The starting design was an antibody Fv, a VH and a VL domain, set against the protein component of bacterial ribonuclease P.

Target: MSVSKRIYTSSFLCFASKNKNPVSEYIISISTKVQKSAVKRNRIKRIIREALRQLLPTLPSPVDCRIFVKKDCSGKKTQDVLKELEVLKTV

Starting design: VH: EVQLVESGGGLVQPGGSLRLSCAASGFTFSSYLMHWVRQAPGKGLEWVASINTKVSSTSYADSVKGRFTISADTSKNTAYLQMNSLRAEDTAVYYCARGPKVVYDEDDPDYWGQGTLVTVSS VL: DIQMTQSPSSLSASVGDRVTITCRASQSIYAEFAWYQQKPGKAPKLLIYSATRLQSGVPSRFSGSRSGTDFTLTISSLQPEDFATYYCQQHFFFELTFGQGTKVEIK

Structure prediction before any mutation:
Amino acid sequence: MSVSKRIYTSSFLCFASKNKNPVSEYIISISTKVQKSAVKRNRIKRIIREALRQLLPTLPSPVDCRIFVKKDCSGKKTQDVLKELEVLKTV
Amino acid sequence: EVQLVESGGGLVQPGGSLRLSCAASGFTFSSYLMHWVRQAPGKGLEWVASINTKVSSTSYADSVKGRFTISADTSKNTAYLQMNSLRAEDTAVYYCARGPKVVYDEDDPDYWGQGTLVTVSS
Amino acid sequence: DIQMTQSPSSLSASVGDRVTITCRASQSIYAEFAWYQQKPGKAPKLLIYSATRLQSGVPSRFSGSRSGTDFTLTISSLQPEDFATYYCQQHFFFELTFGQGTKVEIK
Repeated sequence: MSVSKRIYTSSFLCFASKNKNPVSEYIISISTKVQKSAVKRNRIKRIIREALRQLLPTLPSPVDCRIFVKKDCSGKKTQDVLKELEVLKTV
Repeated sequence: EVQLVESGGGLVQPGGSLRLSCAASGFTFSSYLMHWVRQAPGKGLEWVASINTKVSSTSYADSVKGRFTISADTSKNTAYLQMNSLRAEDTAVYYCARGPKVVYDEDDPDYWGQGTLVTVSS
Repeated sequence: DIQMTQSPSSLSASVGDRVTITCRASQSIYAEFAWYQQKPGKAPKLLIYSATRLQSGVPSRFSGSRSGTDFTLTISSLQPEDFATYYCQQHFFFELTFGQGTKVEIK
């Protein structure tokens, strides 16, 4: 993957680059070492997807992003994750 | 002219505590991740802990989790490693290292200090 | 967990030999990878960063390459001062992982 930006937030490591597609694409990765419970890992993914659903349409152009979850954020709200990921606007 | 200077090492008994310091200069301290890496005598390099100095987010190796605390004082350009409940296997040279920028759009090379020796012995 | 499998663990070579050290990552880490040299009693010294980029002040006989998750350090013509232990290192996440090291001994 060719990357124009690498970003460390409190909960995530993000790799992002502009893409040529009409829509943004993303992959969310979370290790069992971050959270052993599949139910809670799915909750984390849901929270991140909702934050991305709100954020990605506001970007000036579509991006490909890969988001690695480094800390258990199952207790966070969608708006907290949205704030952490707003740095994607700089891609 | 990036410089990292570790201090605070010494001899300590098992179960004791020690605080290491890493004084940084030559770069914008609050823009970078900082790491502690150790090397036991005759052994390889082992990561210990990392801090995102901008948001004070921390990560630890399993071997030290719960016993060691990494912190930073951006006003002093200094990272710290508080080591509690020390064990013989914590005996090592401890290096601090500057990692990548926390929000970055170009590569920077890493820099390492010269290390400080911690000996945990009866 | 990203594991770095470094090989060989040691080697002996003559001055002038071409030396190759390899490191394999257990998953994709892109170019978030470095090679370090360490001489006895000294701190590790960065040789190669971003998998292929030579650090300032490092002799041009050192080079790094990447193919997928396989990383290679090459010394094109080994010199007496190259006696050292070499470590690969990934920094894809905040966590760092080092290879076990390769001790290069001069015959």

Numbering runs sequentially along each chain; binder residues are marked VH or VL, and unmarked residues belong to the target. All structures and binding effects described here were computed, not measured in a laboratory.

CDR-H3 lay along a target strand, forming backbone hydrogen bonds with Arg6 and Tyr8, while CDR-H2 reached Ser10 and Lys71. Three phenylalanines of CDR-L3 covered Tyr8, Leu13, Phe15, Phe68 and Lys70. This design was the first template, meaning the best design so far, on which each trial was built.

## Trial 1: CDR-H3 and CDR-L3

The replacements were VH Val102→Asp, VH Tyr104→Leu and VL Phe94→Tyr. The VH residues had paired backbones with Tyr8 and Arg6 respectively, and VL Phe94 had touched Tyr8 and Lys70. With these in place, the binder was predicted to underperform the template. No reliable pose emerged. Aspartate favors strands less than valine does, but no single replacement could be blamed.

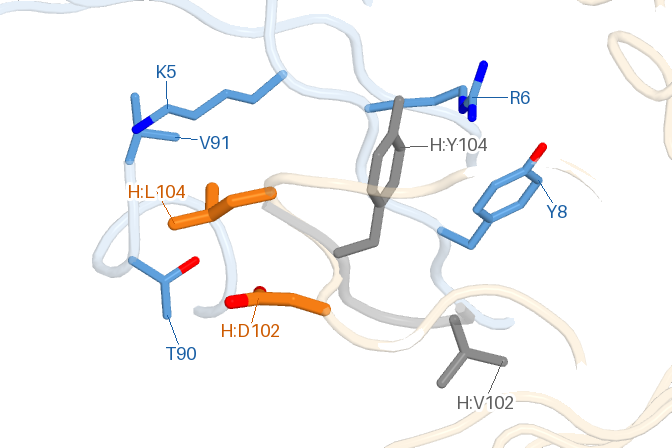
VH Tyr104→Leu and Val102→Asp near Lys5, Arg6 and Tyr8, with old side chains gray, new ones orange and target residues blue. Each close-up shows one of several predicted models, with close polar atoms joined by dashes; the text counts only contacts that most of the models share.

## Trial 2: CDR-H2, CDR-H3 and CDR-L3

VH Asn52→Gly, VH Pro100→Gly and VL Phe92→Leu came together. VH Asn52 had grazed Tyr8 and Thr9, VH Pro100 had rested on Tyr8, and VL Phe92 on Phe15 and Phe68. The variant showed a computed loss in affinity. Its placement was uncertain; two new glycines may have loosened the loops.

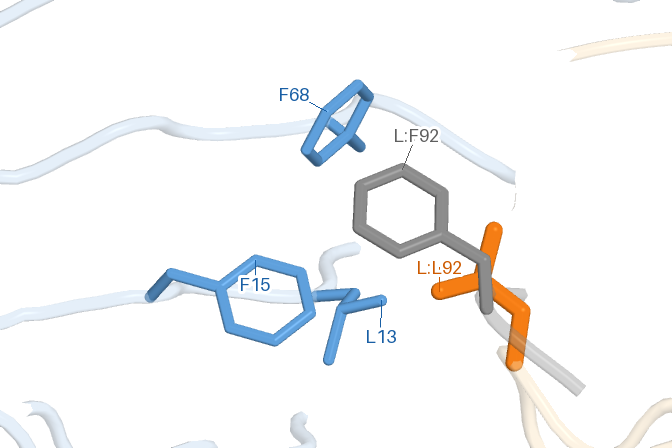
VL Phe92→Leu beside Leu13, Phe15 and Phe68.

## Trial 3: CDR-H2 and CDR-L3

This trial combined VH Asn52→Met, at the edge of Tyr8 and Thr9, with VH Val55→Thr, against Ser10, and VL Phe92→Met, against Phe15 and Phe68. Predicted engagement with the target faded. No trustworthy pose was found, though flexible methionine may have been a poor substitute for a ring among aromatic neighbors.

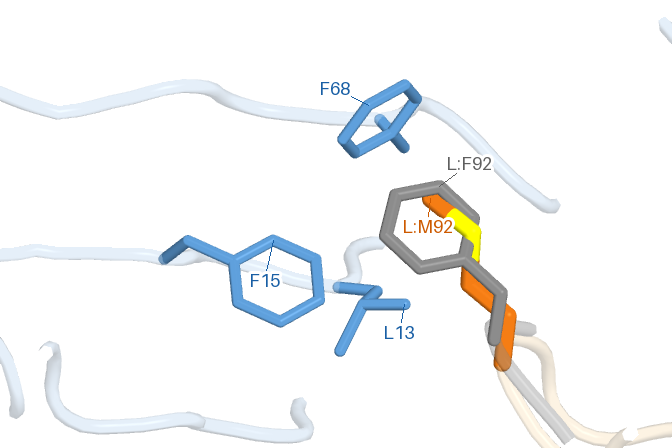
VL Phe92→Met with Leu13, Phe15 and Phe68.

## Trial 4: VH 58, VL 92 and VL 93

VH Thr58→Asn accompanied VL Phe92→Asp and VL Phe93→Leu. The threonine's backbone had bonded to Lys71, and the two rings had covered Leu13, Phe15 and Phe68. The combination was predicted to lower affinity. The complex could not be modelled confidently. Placing a charge against that hydrophobic patch was a plausible cost.

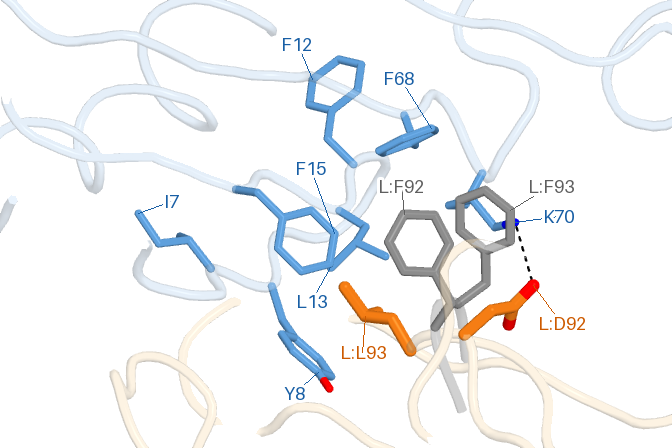
VL Phe93→Leu and Phe92→Asp near Leu13, Phe15 and Phe68.

## Trial 5: VL 32

VL Glu32→Gln neutralized a CDR-L1 residue that had formed a salt bridge with Arg6 and leaned on Phe15. The computed call was worse. No dependable pose remained, suggesting that this template relied on the charge pair.

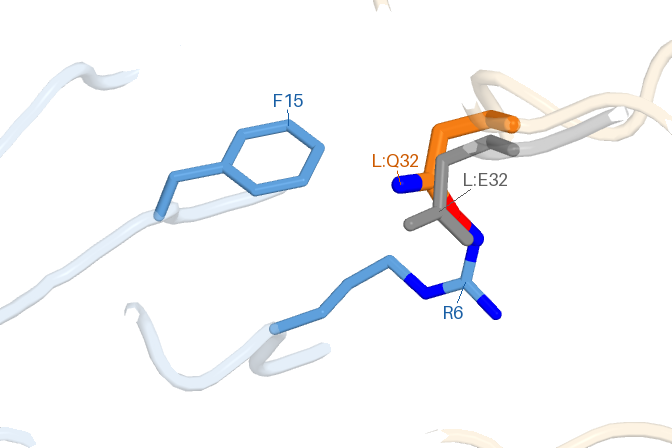
VL Glu32→Gln beside Arg6 and Phe15.

## Trial 6: VH 57, VH 103 and VL 94

The replacements were VH Ser57→Thr, VH Val103→Leu and VL Phe94→Leu. The serine had bonded to the Ser10 backbone, the valine had brushed Arg6 and Val87, and the phenylalanine had met Tyr8 and Lys70. Against the template, the variant lost on predicted affinity. With its pose unresolved, contacts offered no explanation.

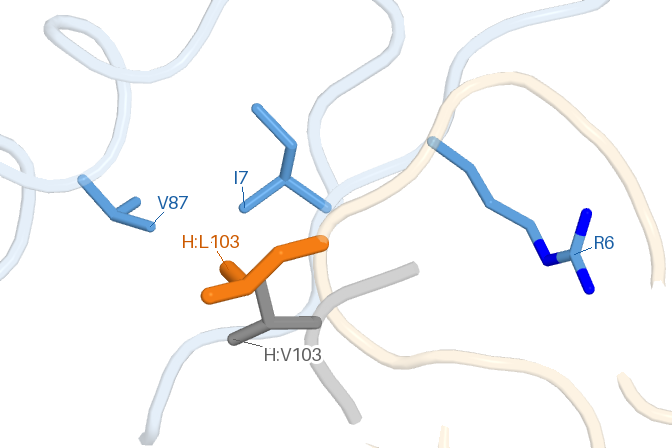
VH Val103→Leu near Arg6, Ile7 and Val87.

## Trial 7: VH 57

VH Ser57→Gly removed a side chain that had touched Ser10 and hydrogen-bonded to its backbone. The modelled binder appeared to fall short of the template. It had no convincing pose; losing the hydroxyl or adding flexibility may have unsettled CDR-H2.

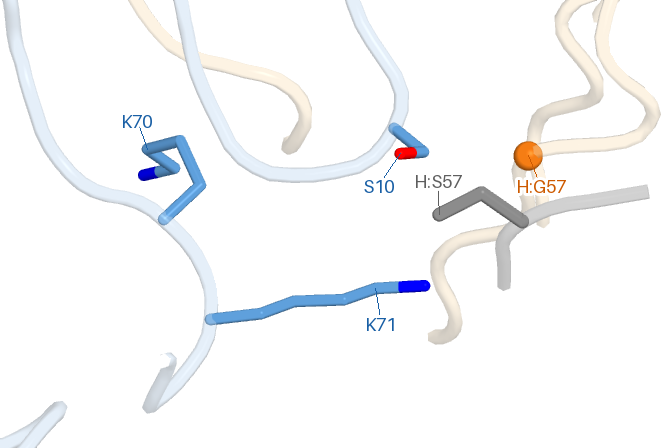
VH Ser57→Gly with Ser10, Lys70 and Lys71.

## Trial 8: VL 94

VL Phe94→Gly removed the ring that had lain against Tyr8 and Lys70. The result was a large computed gain in affinity, and the variant became the template.

The glycine only skimmed Tyr8, but its neighbors engaged: the VL His91 backbone bonded to Tyr8, VL Phe93 reached Val69, and VL Glu95 met Lys70. CDR-H2 gave up contacts with Ser10 and Lys71. Less bulk, or greater backbone freedom, probably let CDR-L3 settle more closely, which fitted the earlier losses by variants carrying tyrosine or leucine here.

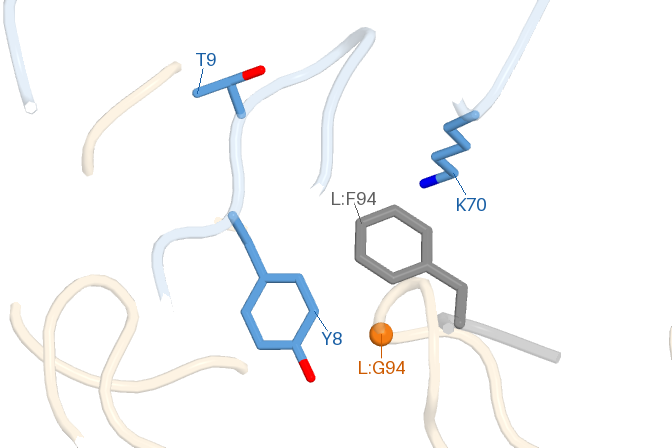
VL Phe94→Gly near Tyr8, Thr9 and Lys70.

## Trial 9: VL 92

VL Phe92→Leu was tried alone, where the ring now covered Leu13, Phe15 and Phe68. Predicted engagement weakened. Leucine kept Leu13 and Phe15, and its backbone bonded to Tyr8, but it missed Phe68. VL Phe93 also lost Val69, and VL Glu95 its salt bridge with Lys70. The ring's reach probably helped seat the whole loop.

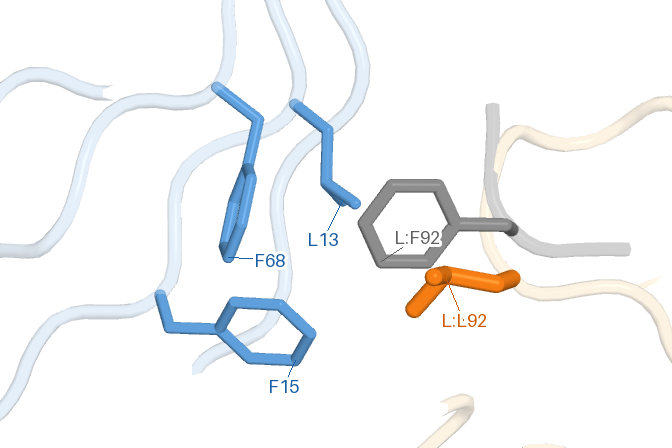
VL Phe92→Leu against Leu13, Phe15 and Phe68.

## Trial 10: VH 55, VH 102 and VH 110

VH Val55→Ile, Val102→Ala and Asp110→Thr were made together. The first position had touched Thr9, the second had paired backbones with Tyr8, and the third had no lasting target contact. The set was predicted to enhance affinity, and all three entered the template.

Their own contacts were unchanged. Elsewhere, VH Tyr104 gained packing and a hydrogen bond with Tyr8, and VL Tyr30 reached Phe15, while VH Pro100 lost Arg6. The benefit seemed indirect and could not be assigned to one replacement.

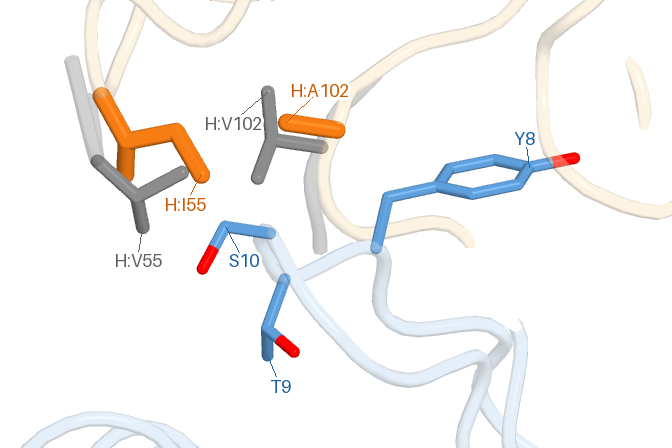
VH Val102→Ala and Val55→Ile with Tyr8, Thr9 and Ser10.

## Trial 11: VH 104

VH Tyr104→Thr shortened a residue that had lain against Arg6 and Tyr8, hydrogen-bonding to both. The prediction came out worse. Threonine kept only the backbone bond to Arg6. VH Asp107 gained a salt bridge with Arg6, but VL Tyr30 lost Phe15 and VL Phe92 its backbone bond to Tyr8. In this setting, the new charge pair apparently did not repay the lost contacts.

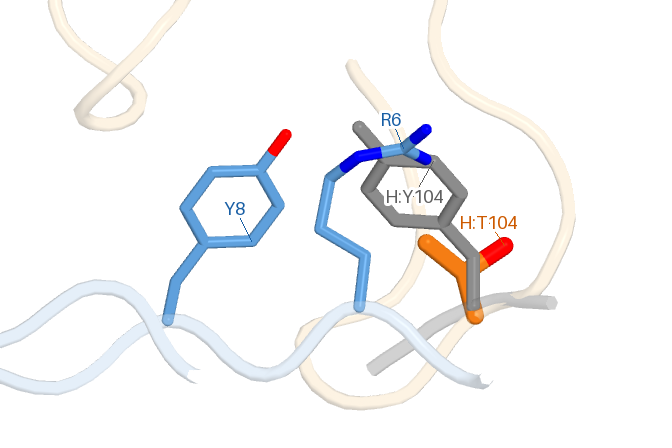
VH Tyr104→Thr beside Arg6 and Tyr8.

## Trial 12: VL 32

VL Glu32→Gln again removed the salt bridge with Arg6, now on the newer template. The variant roughly tied on predicted affinity and was not kept. Glutamine bonded to Tyr8 and touched Phe15, and the VH Asp105 backbone bonded to Arg6, while VH Tyr104 lost its hydrogen bond to Tyr8. These exchanges seemed to balance, so the charge mattered less than in trial 5.

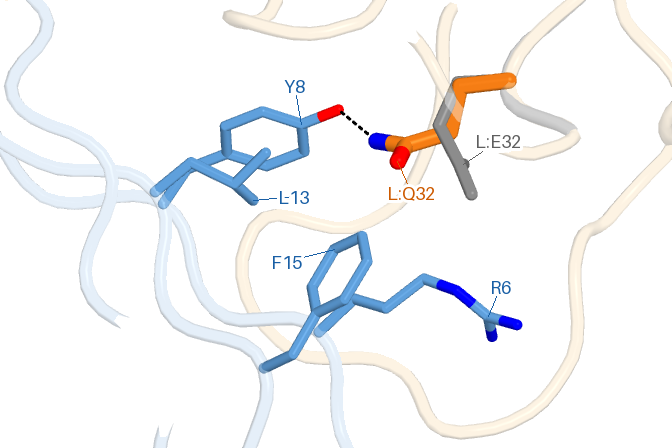
VL Glu32→Gln among Arg6, Tyr8, Leu13 and Phe15.

## Trial 13: VH 55

VH Ile55→Val reversed an earlier replacement at the contact with Thr9. The modelled binder appeared to match the template, which kept isoleucine. Valine still touched Thr9, although VH Tyr104 lost its hydrogen bond to Tyr8. The extra carbon probably contributed little to the gain in trial 10.

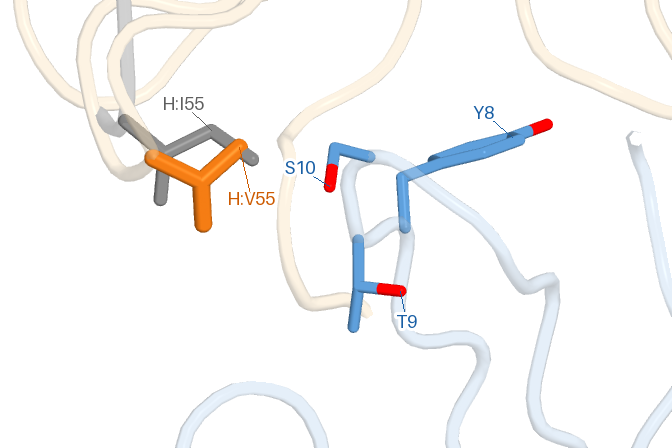
VH Ile55→Val near Tyr8, Thr9 and Ser10.

## Trial 14: VH 102, VH 104 and VL 32

VH Ala102→Val joined VH Tyr104→Thr and VL Glu32→Gln. The alanine had paired backbones with Tyr8, the tyrosine had engaged Arg6 and Tyr8, and the glutamate had formed a salt bridge with Arg6. The variant showed a computed gain in affinity and became the template.

Both backbone pairings survived, and VL Gln32 bonded to Tyr8. Arg6 gained a salt bridge from VH Asp107 and a backbone bond from VH Lys101. VH Ile55 reached Ser10, while VL Glu95 lost some packing with Lys70.

Neither the threonine nor the glutamine had helped alone. Together they may have exchanged duties, with glutamine taking over Tyr8 as the smaller threonine let VH Asp107 reach Arg6. Strand-favoring valine may also have contributed, but it was not isolated.

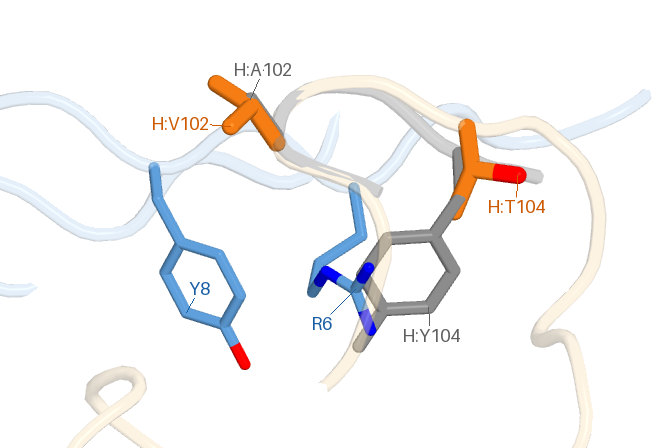
VH Tyr104→Thr and Ala102→Val beside Arg6 and Tyr8.

## Trial 15: VL 91, VL 92 and VL 94

The replacements were VL His91→Asp, Phe92→Tyr and Gly94→Pro. The first two positions had made backbone bonds to Tyr8, the ring had also covered Leu13 and Phe68, and the glycine had grazed Tyr8. Predicted engagement fell sharply, and the template stood. No credible pose emerged. Proline may have forbidden the shape that glycine allowed, though the added charge and hydroxyl were also suspects.

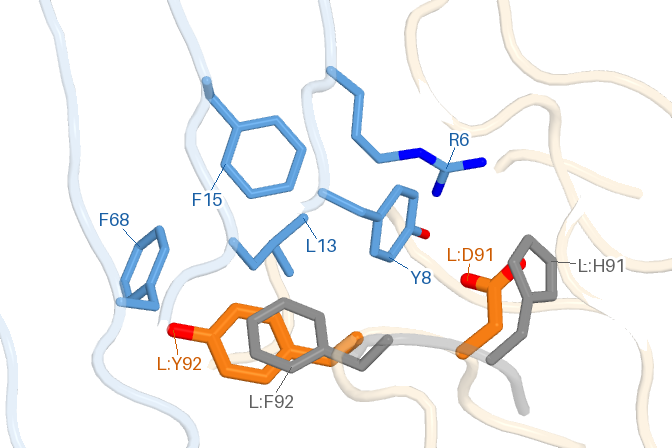
VL Phe92→Tyr and His91→Asp near Arg6, Tyr8, Leu13, Phe15 and Phe68.

## The final design and what the target favored

The best design came from trial 14. It carried VH Val55→Ile, Tyr104→Thr and Asp110→Thr with VL Glu32→Gln and Phe94→Gly, had a confidently modelled interface, and was predicted to bind far better than the start.

Final design: VH: EVQLVESGGGLVQPGGSLRLSCAASGFTFSSYLMHWVRQAPGKGLEWVASINTKISSTSYADSVKGRFTISADTSKNTAYLQMNSLRAEDTAVYYCARGPKVVTDEDDPTYWGQGTLVTVSS VL: DIQMTQSPSSLSASVGDRVTITCRASQSIYAQFAWYQQKPGKAPKLLIYSATRLQSGVPSRFSGSRSGTDFTLTISSLQPEDFATYYCQQHFFGELTFGQGTKVEIK

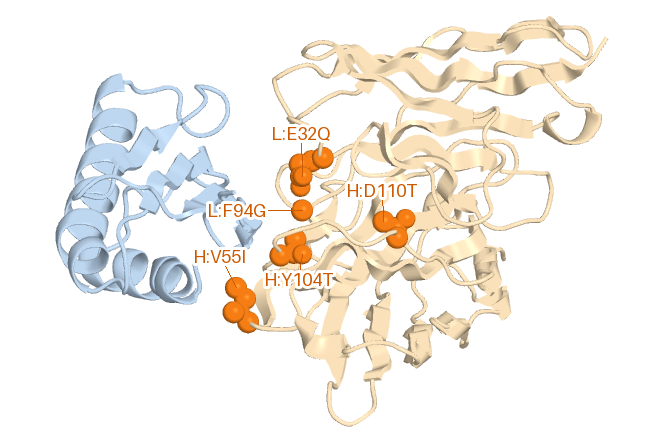
The final complex, with the target pale blue, the binder pale orange and side chains differing from the start as orange spheres.

The predictions favored an interface centered on Arg6 and Tyr8. VH 102 and 104 paired backbones with that strand, finally as β-branched valine and threonine, while the VL 91 and 92 backbones and VL Gln32 also bonded to Tyr8. Aromatic rings at VL 30, 92 and 93 covered Leu13, Phe15 and Phe68. Acidic VH Asp105, VH Asp107 and VL Glu95 met Lys5, Arg6 and Lys70 respectively, and VH 55 accepted either valine or isoleucine.

The clearest predicted preference was for glycine at VL 94. The predictions argued against bulk there, against replacing VL Phe92, and, on the starting design, against glycine at VH 57. Threonine at VH 104 was favored only in the company of VL Gln32 and VH Val102, so those positions were best chosen together.